The target is ribosome maturation factor RimM from Prolixibacter.

Target sequence: MMRAIVKEDCTSIGYLQKTHGLDGSFTMHFEEQFDLTLEEAEYLFLEIDGGLVPFFISEDGFRYRGNDSAIIHFDEIASQEQAREFTGCAVFVFTDEIIEPEEEASPSMLMGYEVIDQKHGLLGKVVHVDDYSGNLVITVIFRENEVLIPLSDDVLTEMDEASRQLKLICPEGLIELYLE

Starting binder sequence: MSIRERIIEKLREIRENYDDIMAESSERDLERLMLFLARAAGYGVFKGSPDLSEEEKEALVERLSEAAFAVMDGDPGGLDVFLEFFESLDASQ

A model of the two together, with the target as the first chain:
């Protein structure tokens, strides 16, 4: 993948906090949403005097220290003395190489989404969300009735944040239970 | 050996073995070569040239980027541009 390294195409994901041990490793802080990106990355950009410079992550050179912290080693940085040159550096990746975590819908996020069922079409907007230990149940007003729909993997087929829509395949007879 | 010295040594190795490297490299090997050249340019300019203005650093990165693409397109002369740049850093000390 040959391309120019342009800051506008990159996203800051964390920074190198301090040296760790004597082999050139660092403690690194990262935003929690970038954990999968870091797990799959072969290289990262370090910001040096305003420029982005790529460094290869060593084989087995990344391990978690906490939810937002890691120990990281780069092939090109082989001693504590060398590592000191980079403490505090911001860490970047190409924006289009970010791996988004599979996002479970949160209750507040879903409020006001339009709900579209495969069989019944547009059901209405979400007016309430209940969370039973990660099992979300949405409420829509359809034909003047409150309809409660569990958002299991079988039911929720698509969530579109841009259009704020939920596309469902409701179980046979579920919606009809709420209708006269 | 310093990071700068290792970059210079690798540039020379690539220059000496250029035809073999380009003939035998996989697509992944070539991507890693381009990333190495990008690191050489970035490290040399942003770490190795602290007294340059922002505009001068940008111009150098652009020039070294052009040299890197020339290397990837079959022109080993791009590596001579990199080596001359690193030699100029030593001479300015």
């Amino acid at each position: 993948m040959m391309r120019a390294i342009v800051k506008e195409d990159c996203t800051s994901i964390g920074y190198l906090q301090k040296t760790h041990g004597l082999d050139g490793s660092f403690t690194m802080h990262f935003e929690e949403q970038f954990d999968l990106t870091l797990e799959e990355a072969e290289y990262l950009f370090l910001e040096i005097d305003g420029g982005l410079v790529p460094f290869f992550i060593s084989e087995d050179g990344f391990r978690y220290r906490g939810n937002d912290s890691a120990i990281i080693h780069f092939d090109e940085i082989a001693s504590q003395e060398q590592a000191r040159e980079f403490t505090g550096c911001a860490v970047f990746v190409f924006t289009d190489e970010i791996i988004e975590p599979e996002e479970e819908a949160s209750p507040s996020m879903l409020m006001g989404y339009e709900v579209i069922d495969q069989k019944h079409g547009l059901l209405g907007k979400v007016v309430h969300v209940d969370d039973y230990s990660g099992n979300l149940v949405i409420t829509v007003i359809f034909r003047e009735n409150e309809v409660l729909i569990p958002l299991s993997d079988d039911v929720l087929t698509e969530m579109d944040e841009a259009s704020r829509q939920l596309k469902l395949i409701c179980p046979e007879g579920l919606i009809e239970l709420y209708l006269e | 050996m310093s990071i700068r010295e290792r970059i210079i040594e690798k540039l020379r190795e690539i220059r000496e073995n250029y035809d073999d490297i380009m003939a035998e490299s996989s697509e992944r090997d070539l991507e890693r070569l381009m990333l190495f050249l990008a690191r050489a340019a970035g490290y040399g300019v942003f770490k190795g040239s602290p007294d340059l203005s922002e505009e001068e650093k940008e111009a150098l990165v652009e020039r070294l980027s052009e040299a890197a693409f020339a290397v990837m397109d079959g022109d080993p002369g791009g590596l001579d541009v990199f080596l001359e740049f690193f030699e100029s850093l030593d001479a300015s000390q």

All structures and outcomes described here are computed predictions, and none has been checked by experiment.

## Design 1: M1I + R39V

M1I + R39V was predicted to diminish binding greatly relative to the starting design, the initial reference. The binder's M1 had hydrogen-bonded through its backbone to target Q82. R39, in binder helix 2, had lain across target V53, P54 and F55 and formed a salt bridge with E76. The variant could not be placed reliably on the target. Valine is too short and nonpolar to do arginine's work, but the effects of the two replacements could not be separated.

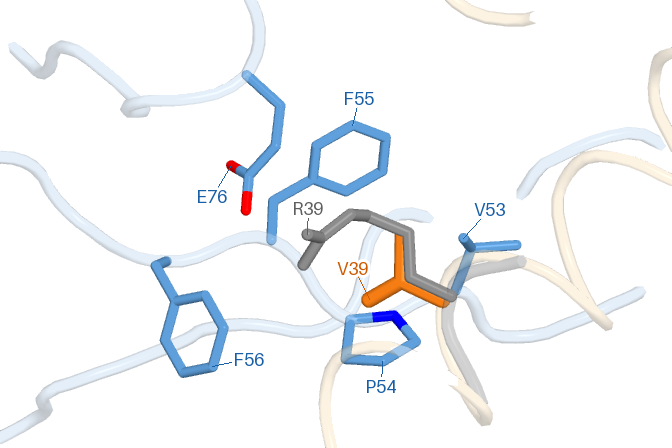
R39V laid onto the earlier design's pose near target V53, P54, F55 and E76, with the old side chain gray, the new one orange and target residues blue. Throughout, dashed lines are the polar contacts of just the one model drawn; the text goes by what most predictions agree on, which may be fewer bonds.

## Design 2: K47Q

With K47Q, predicted binding was much weaker. The lysine, in binder helix 2, had rested against target I48 and paired its charge with E85. Glutamine touched target F86 instead. Elsewhere, binder Y43 lost F86, binder R39 lost its packing against target E76, and binder E31 came near the like-charged target E97. A new salt bridge from binder R32 to target E42 evidently did not compensate.

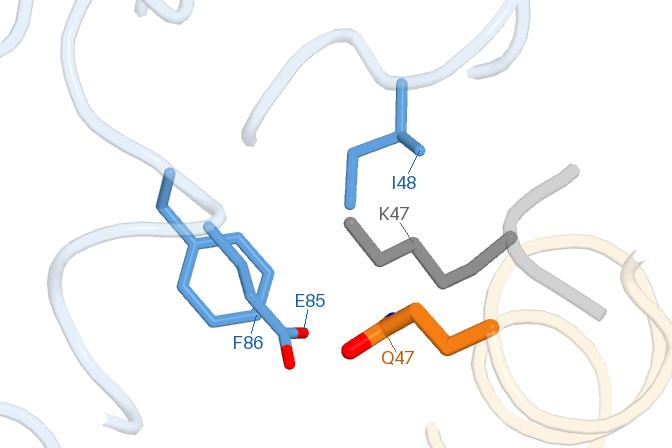
K47Q with target I48, E85 and F86.

## Design 3: F46N

F46N was predicted to diminish binding sharply. The phenylalanine, in binder helix 2, had covered target I48, D49 and G51, around a turn between strands. With asparagine there, no dependable bound arrangement emerged. A small polar amide probably cannot supply the broad nonpolar surface that this patch accommodates.

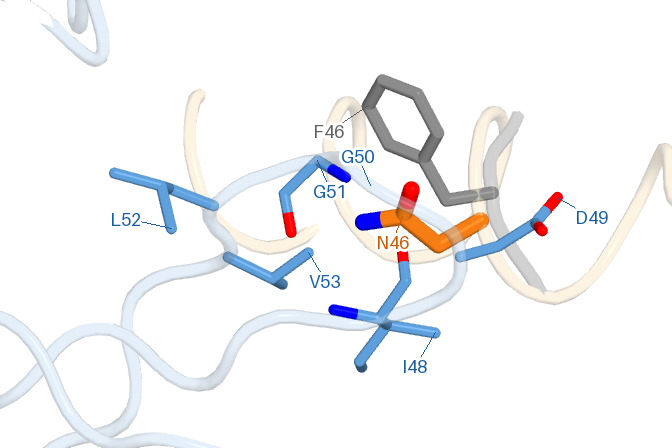
F46N laid onto the earlier design's pose beside target I48, D49, G51 and V53.

## Design 4: R28Y

Predicted binding was weaker with R28Y. In binder helix 2, R28 had formed a salt bridge with E42 on a target loop. Tyrosine still lay against that glutamate but had no positive charge to offer, suggesting that the charge pairing mattered more than contact alone.

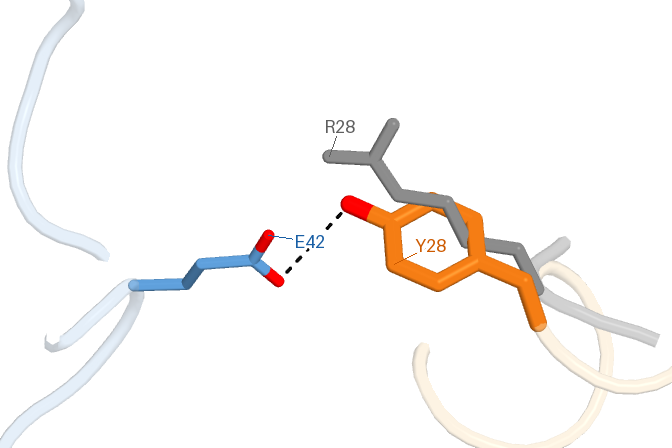
R28Y next to target E42.

## Design 5: R32M

R32M made predicted binding far weaker. The arginine, in binder helix 2, had leaned on target F56, and the methionine variant had no well-defined position on the target. Methionine can mimic arginine's hydrocarbon stem but not its polar tip, which may matter with the acidic target residues E42 and D75 nearby.

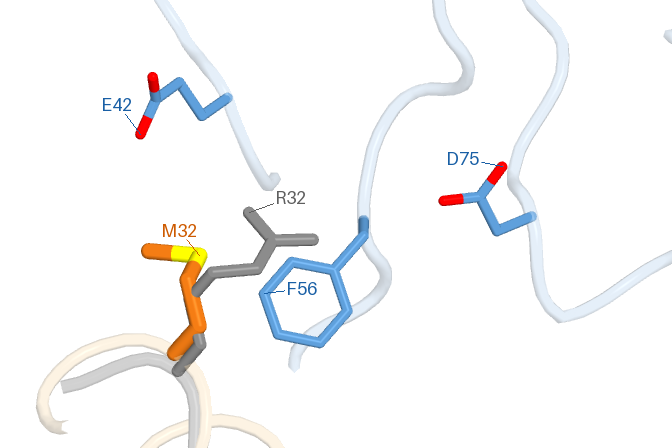
R32M among target E42, F56 and D75.

## Design 6: R6I + K47I

Together, R6I + K47I were predicted to diminish binding severely. R6, in binder helix 1, had hydrogen-bonded to target Q82 and the backbone of E76, while binder K47 had engaged target I48 and E85. Isoleucine side chains can form neither hydrogen bonds nor salt bridges, and the modelled complex became unreliable. The cost of R6I alone remained unknown.

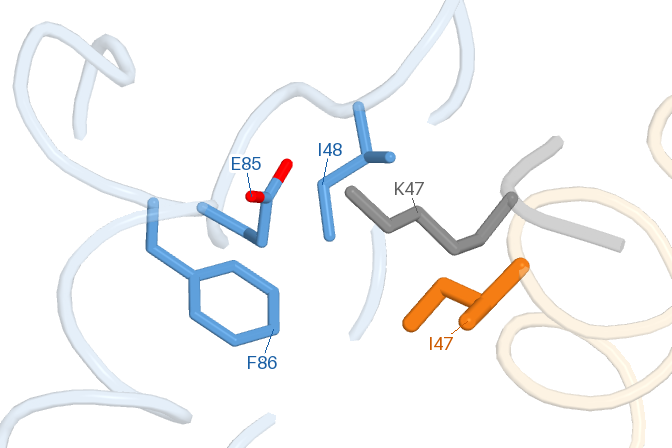
K47I with target I48, E85 and F86.

## Design 7: K47N

K47N gave much weaker predicted binding. The short, neutral asparagine only grazed target I48 and E85, and the salt bridge was gone. Binder R6 also lost its hydrogen bonds to target E76 and Q82, and binder R39 left target F55, although binder R32 gained a salt bridge with target E42. As with glutamine, a polar amide seemed a poor substitute for lysine's reach and charge.

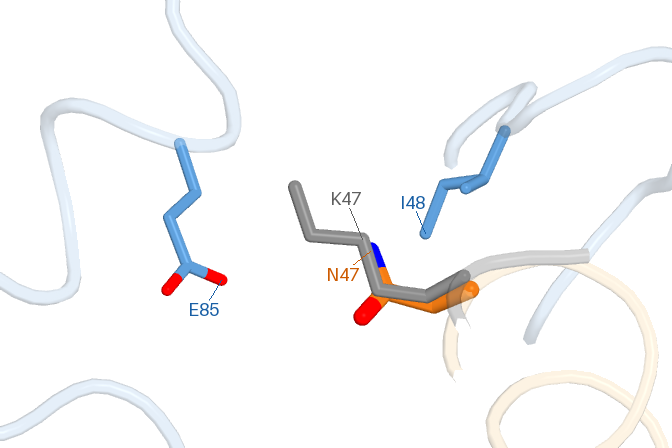
K47N facing target I48 and E85.

## Design 8: I3W + E31Q

For I3W + E31Q, predicted binding was far weaker. I3, in binder helix 1, had nestled against Q82 and F86 on a target helix, whereas E31, in binder helix 2, had only brushed target M1. The variant's placement was too uncertain to assign new contacts. Tryptophan may have been too bulky, though the lost charge at position 31 could also have contributed.

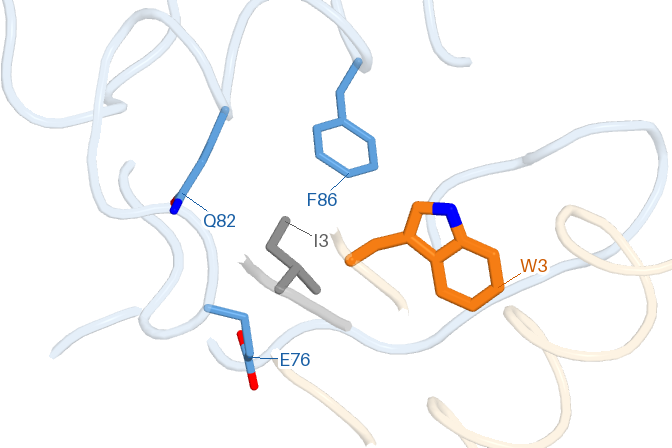
I3W near target E76, Q82 and F86.

## Design 9: K47L

K47L was predicted to diminish binding greatly, and it yielded no credible bound structure. Leucine could in principle meet target I48 as the lysine's stem had, but it cannot pair with E85. Polar and nonpolar replacements had now both fared poorly at binder position 47, pointing to a need for a long, positively charged side chain.

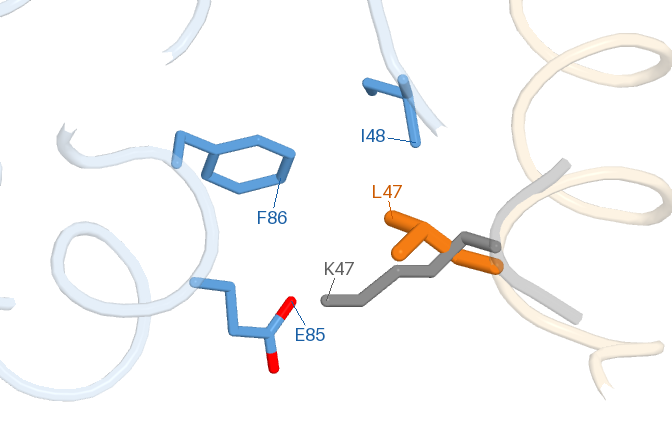
K47L with target I48, E85 and F86.

## Design 10: L30K

L30K was predicted to boost binding greatly. Neither leucine nor lysine at this position in binder helix 2 kept a persistent contact with the target, so the contacts did not explain the gain. An effect on the binder's own structure, or a longer-range attraction to the acidic target, was possible. This design became the reference.

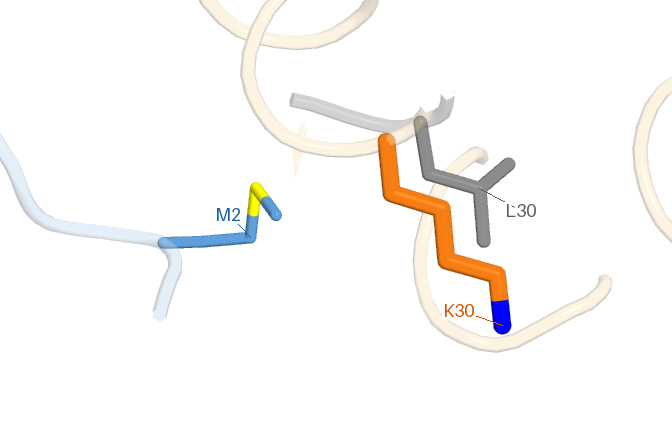
L30K and target M2.

## Design 11: A38Q

Adding A38Q made predicted binding stronger. The alanine, in binder helix 2, had touched target P54. Glutamine kept that contact, reached target I5 and hydrogen-bonded to the backbone of target R3, while F69 in binder helix 3 settled against target A4. A longer side chain with an amide tip probably suited the available backbone groups of the target's N-terminal segment. The new reference carried L30K + A38Q.

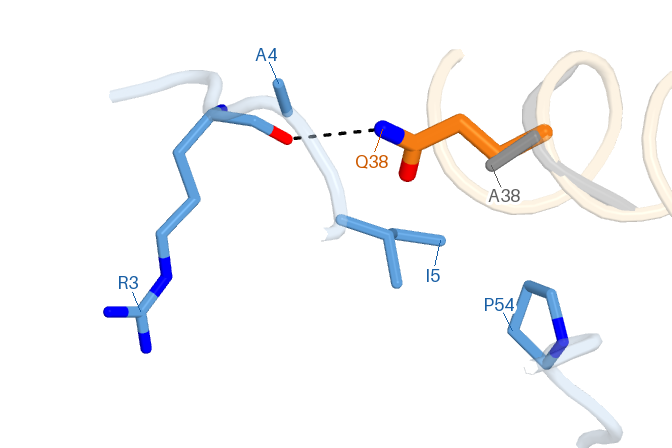
A38Q with target R3, A4, I5 and P54.

## Design 12: I3V

I3V was predicted to diminish binding substantially. Valine, just one carbon smaller, still met target Q82 and F86. However, binder R6 lost its hydrogen bond to Q82, binder Q38 left target P54 and binder F46 left target I48, while binder R32 gained a salt bridge with target D75. These scattered changes suggested that isoleucine helped seat the whole binder, though the local contacts did not account for so large a loss.

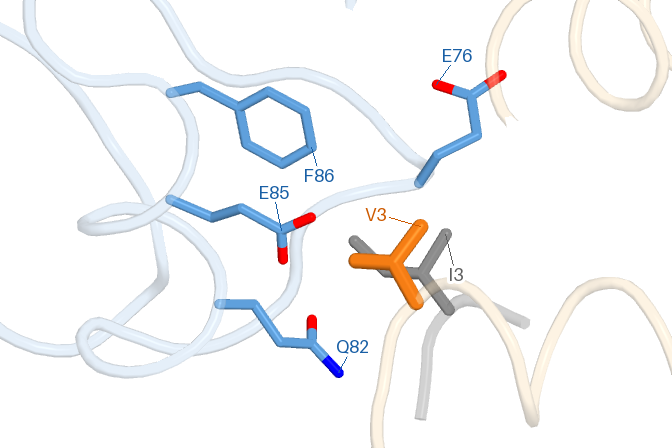
I3V beside target E76, Q82, E85 and F86.

## Design 13: F46M

Predicted binding was essentially unchanged by F46M. Methionine covered target I48, D49 and G51 just as phenylalanine had. Taken with the asparagine result, this implied that the site needed a sizeable nonpolar side chain, not necessarily an aromatic one. The reference kept F46.

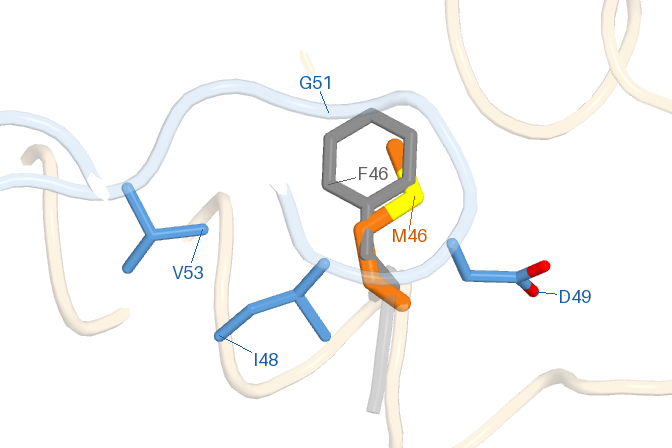
F46M against target I48, D49, G51 and V53.

## Design 14: G42I

G42I left predicted binding weaker. The glycine, in binder helix 2, had hardly met target V53, whereas isoleucine pressed against target I5, G51, L52 and V53. Binder R32, R39 and Y43 gained interactions too, but binder I3 lost target Q82, Q38 lost target P54 and F46 lost target I48. The added bulk probably shifted the helix, creating contacts at the expense of better ones.

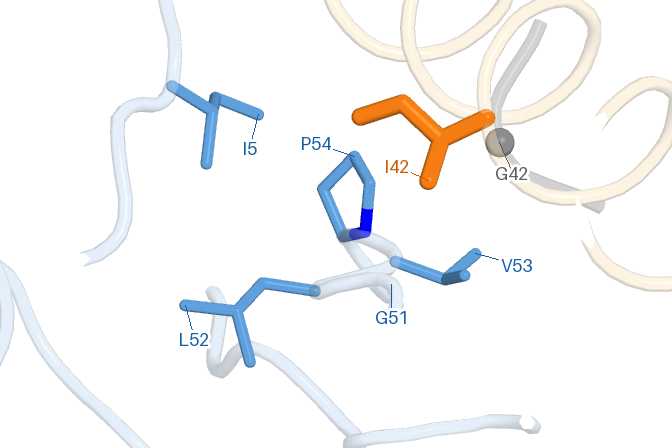
G42I among target I5, G51, L52, V53 and P54.

## Design 15: R32F

With R32F, predicted binding was far weaker. Phenylalanine preserved the arginine's contact with target F56, but binder F69 came away from target A4. As with methionine, a purely nonpolar side chain did not suffice, perhaps because it had nothing to offer the neighboring target carboxylates.

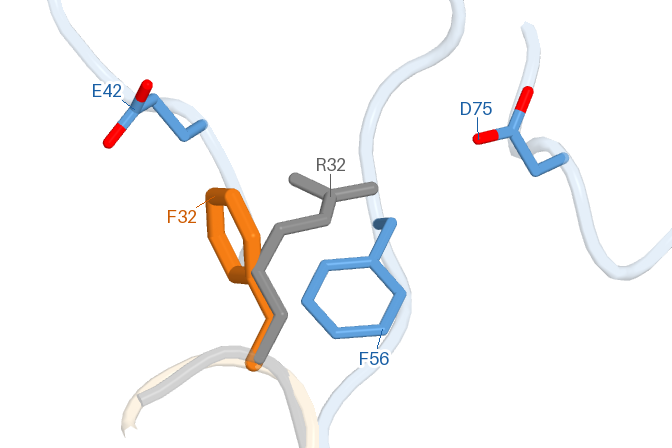
R32F near target E42, F56 and D75.

## Design 16: R39Q + S65V

R39Q + S65V was predicted to boost binding. Glutamine gave up the arginine's salt bridge with target E76 and its contacts with V53 and F55, but stayed against P54 and E76, hydrogen-bonding to the former's backbone and to the glutamate. In binder helix 3, S65 had made no lasting contact, and valine just skimmed target A4.

Binder Q38 gained contact with A4 and a hydrogen bond to the backbone of target I5. Meanwhile, binder L35 and Q38 left target P54, and binder R6 lost its hydrogen bond to target Q82. The new hydrogen bonds may have outweighed these losses, but neither replacement could be credited alone. Both joined L30K + A38Q in the reference.

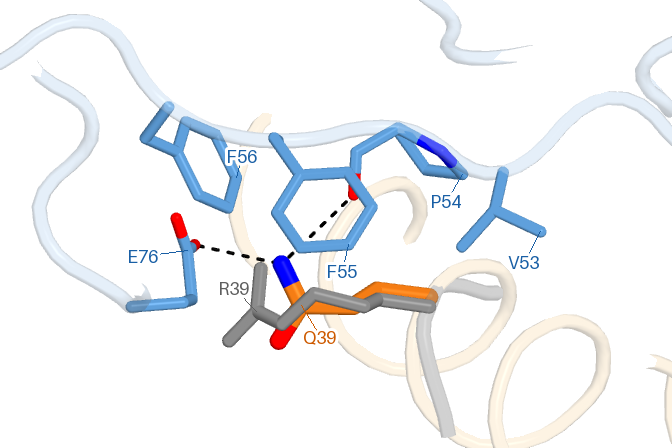
R39Q with target V53, P54, F55 and E76.

## Design 17: I3E

I3E was predicted to diminish binding. Glutamate abandoned the isoleucine's place against target Q82 and F86 and lay by the like-charged E76. The backbone hydrogen bond from binder M1 to Q82 disappeared, as did the packing of binder Y43 with F86 and of binder K47 with target I48. As with valine, the disturbance spread, again suggesting that isoleucine's particular nonpolar shape steadied the interface.

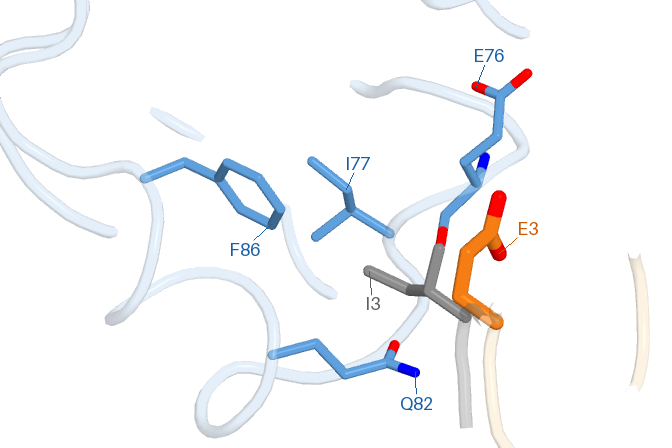
I3E near target E76, I77, Q82 and F86.

## Design 18: R32H + L35M

R32H + L35M left predicted binding about the same. In the reference, binder R32 had touched target F56 and formed a salt bridge with E42, whereas histidine made only a hydrogen bond to E42. At position 35 in binder helix 2, methionine kept leucine's contacts with target Y43 and F56 and added P54. Binder E31 lost its packing against target M1. Histidine's polarity may have preserved what nonpolar residues at position 32 could not, or L35M may have offset a loss. Neither replacement was kept.

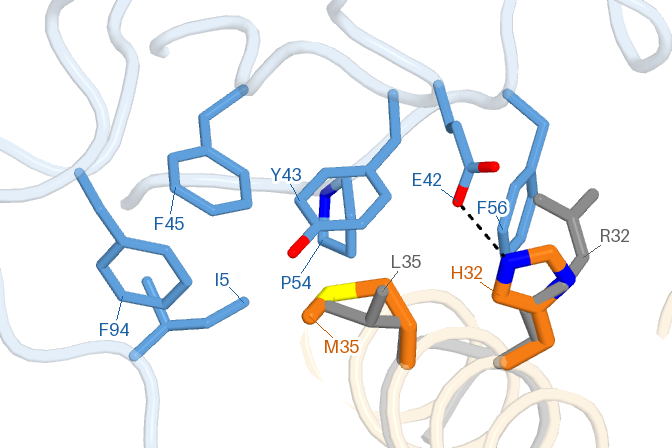
R32H + L35M with target E42, Y43, P54 and F56.

## What the target wants

The best design overall was design 16, which carried L30K + A38Q + R39Q + S65V and had far stronger predicted binding than the starting design.

Final binder sequence: MSIRERIIEKLREIRENYDDIMAESSERDKERLMLFLQQAAGYGVFKGSPDLSEEEKEALVERLVEAAFAVMDGDPGGLDVFLEFFESLDASQ

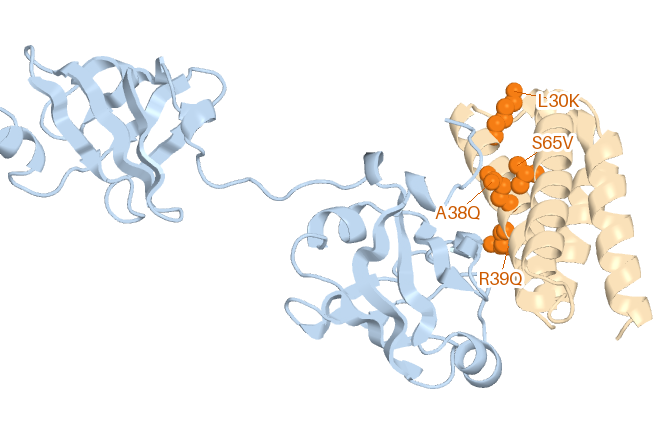
The whole final complex, with the target pale blue, the binder pale orange and the side chains that differ from the start as orange spheres.

The predictions favored an interface carried mainly by binder helix 2, with positive charges near its ends: R28 for target E42, and K47 for target E85, its stem lying along I48. Binder position 32 did best with a polar group able to reach E42, either arginine or, alongside L35M, histidine. Lysine was strongly preferred to leucine at binder position 30, for reasons the contacts did not reveal.

In the middle of the helix, the predictions favored hydrogen bonds to the target's backbone. Binder Q38 engaged the N-terminal segment at R3 and I5, and binder Q39, assessed only together with V65, engaged P54 as well as the E76 side chain. Nonpolar contacts called for a close fit: isoleucine at binder position 3 against target Q82 and F86, and phenylalanine or methionine at position 46 over target I48, D49 and G51. Binder L35 lay against target Y43 and F56 in the final model.

The changes to avoid, by these predictions, were removing the charge at binder position 28 or 47, making 32 purely nonpolar, putting a small polar residue at 46, shrinking or charging I3, and filling the space at G42 with a bulky side chain.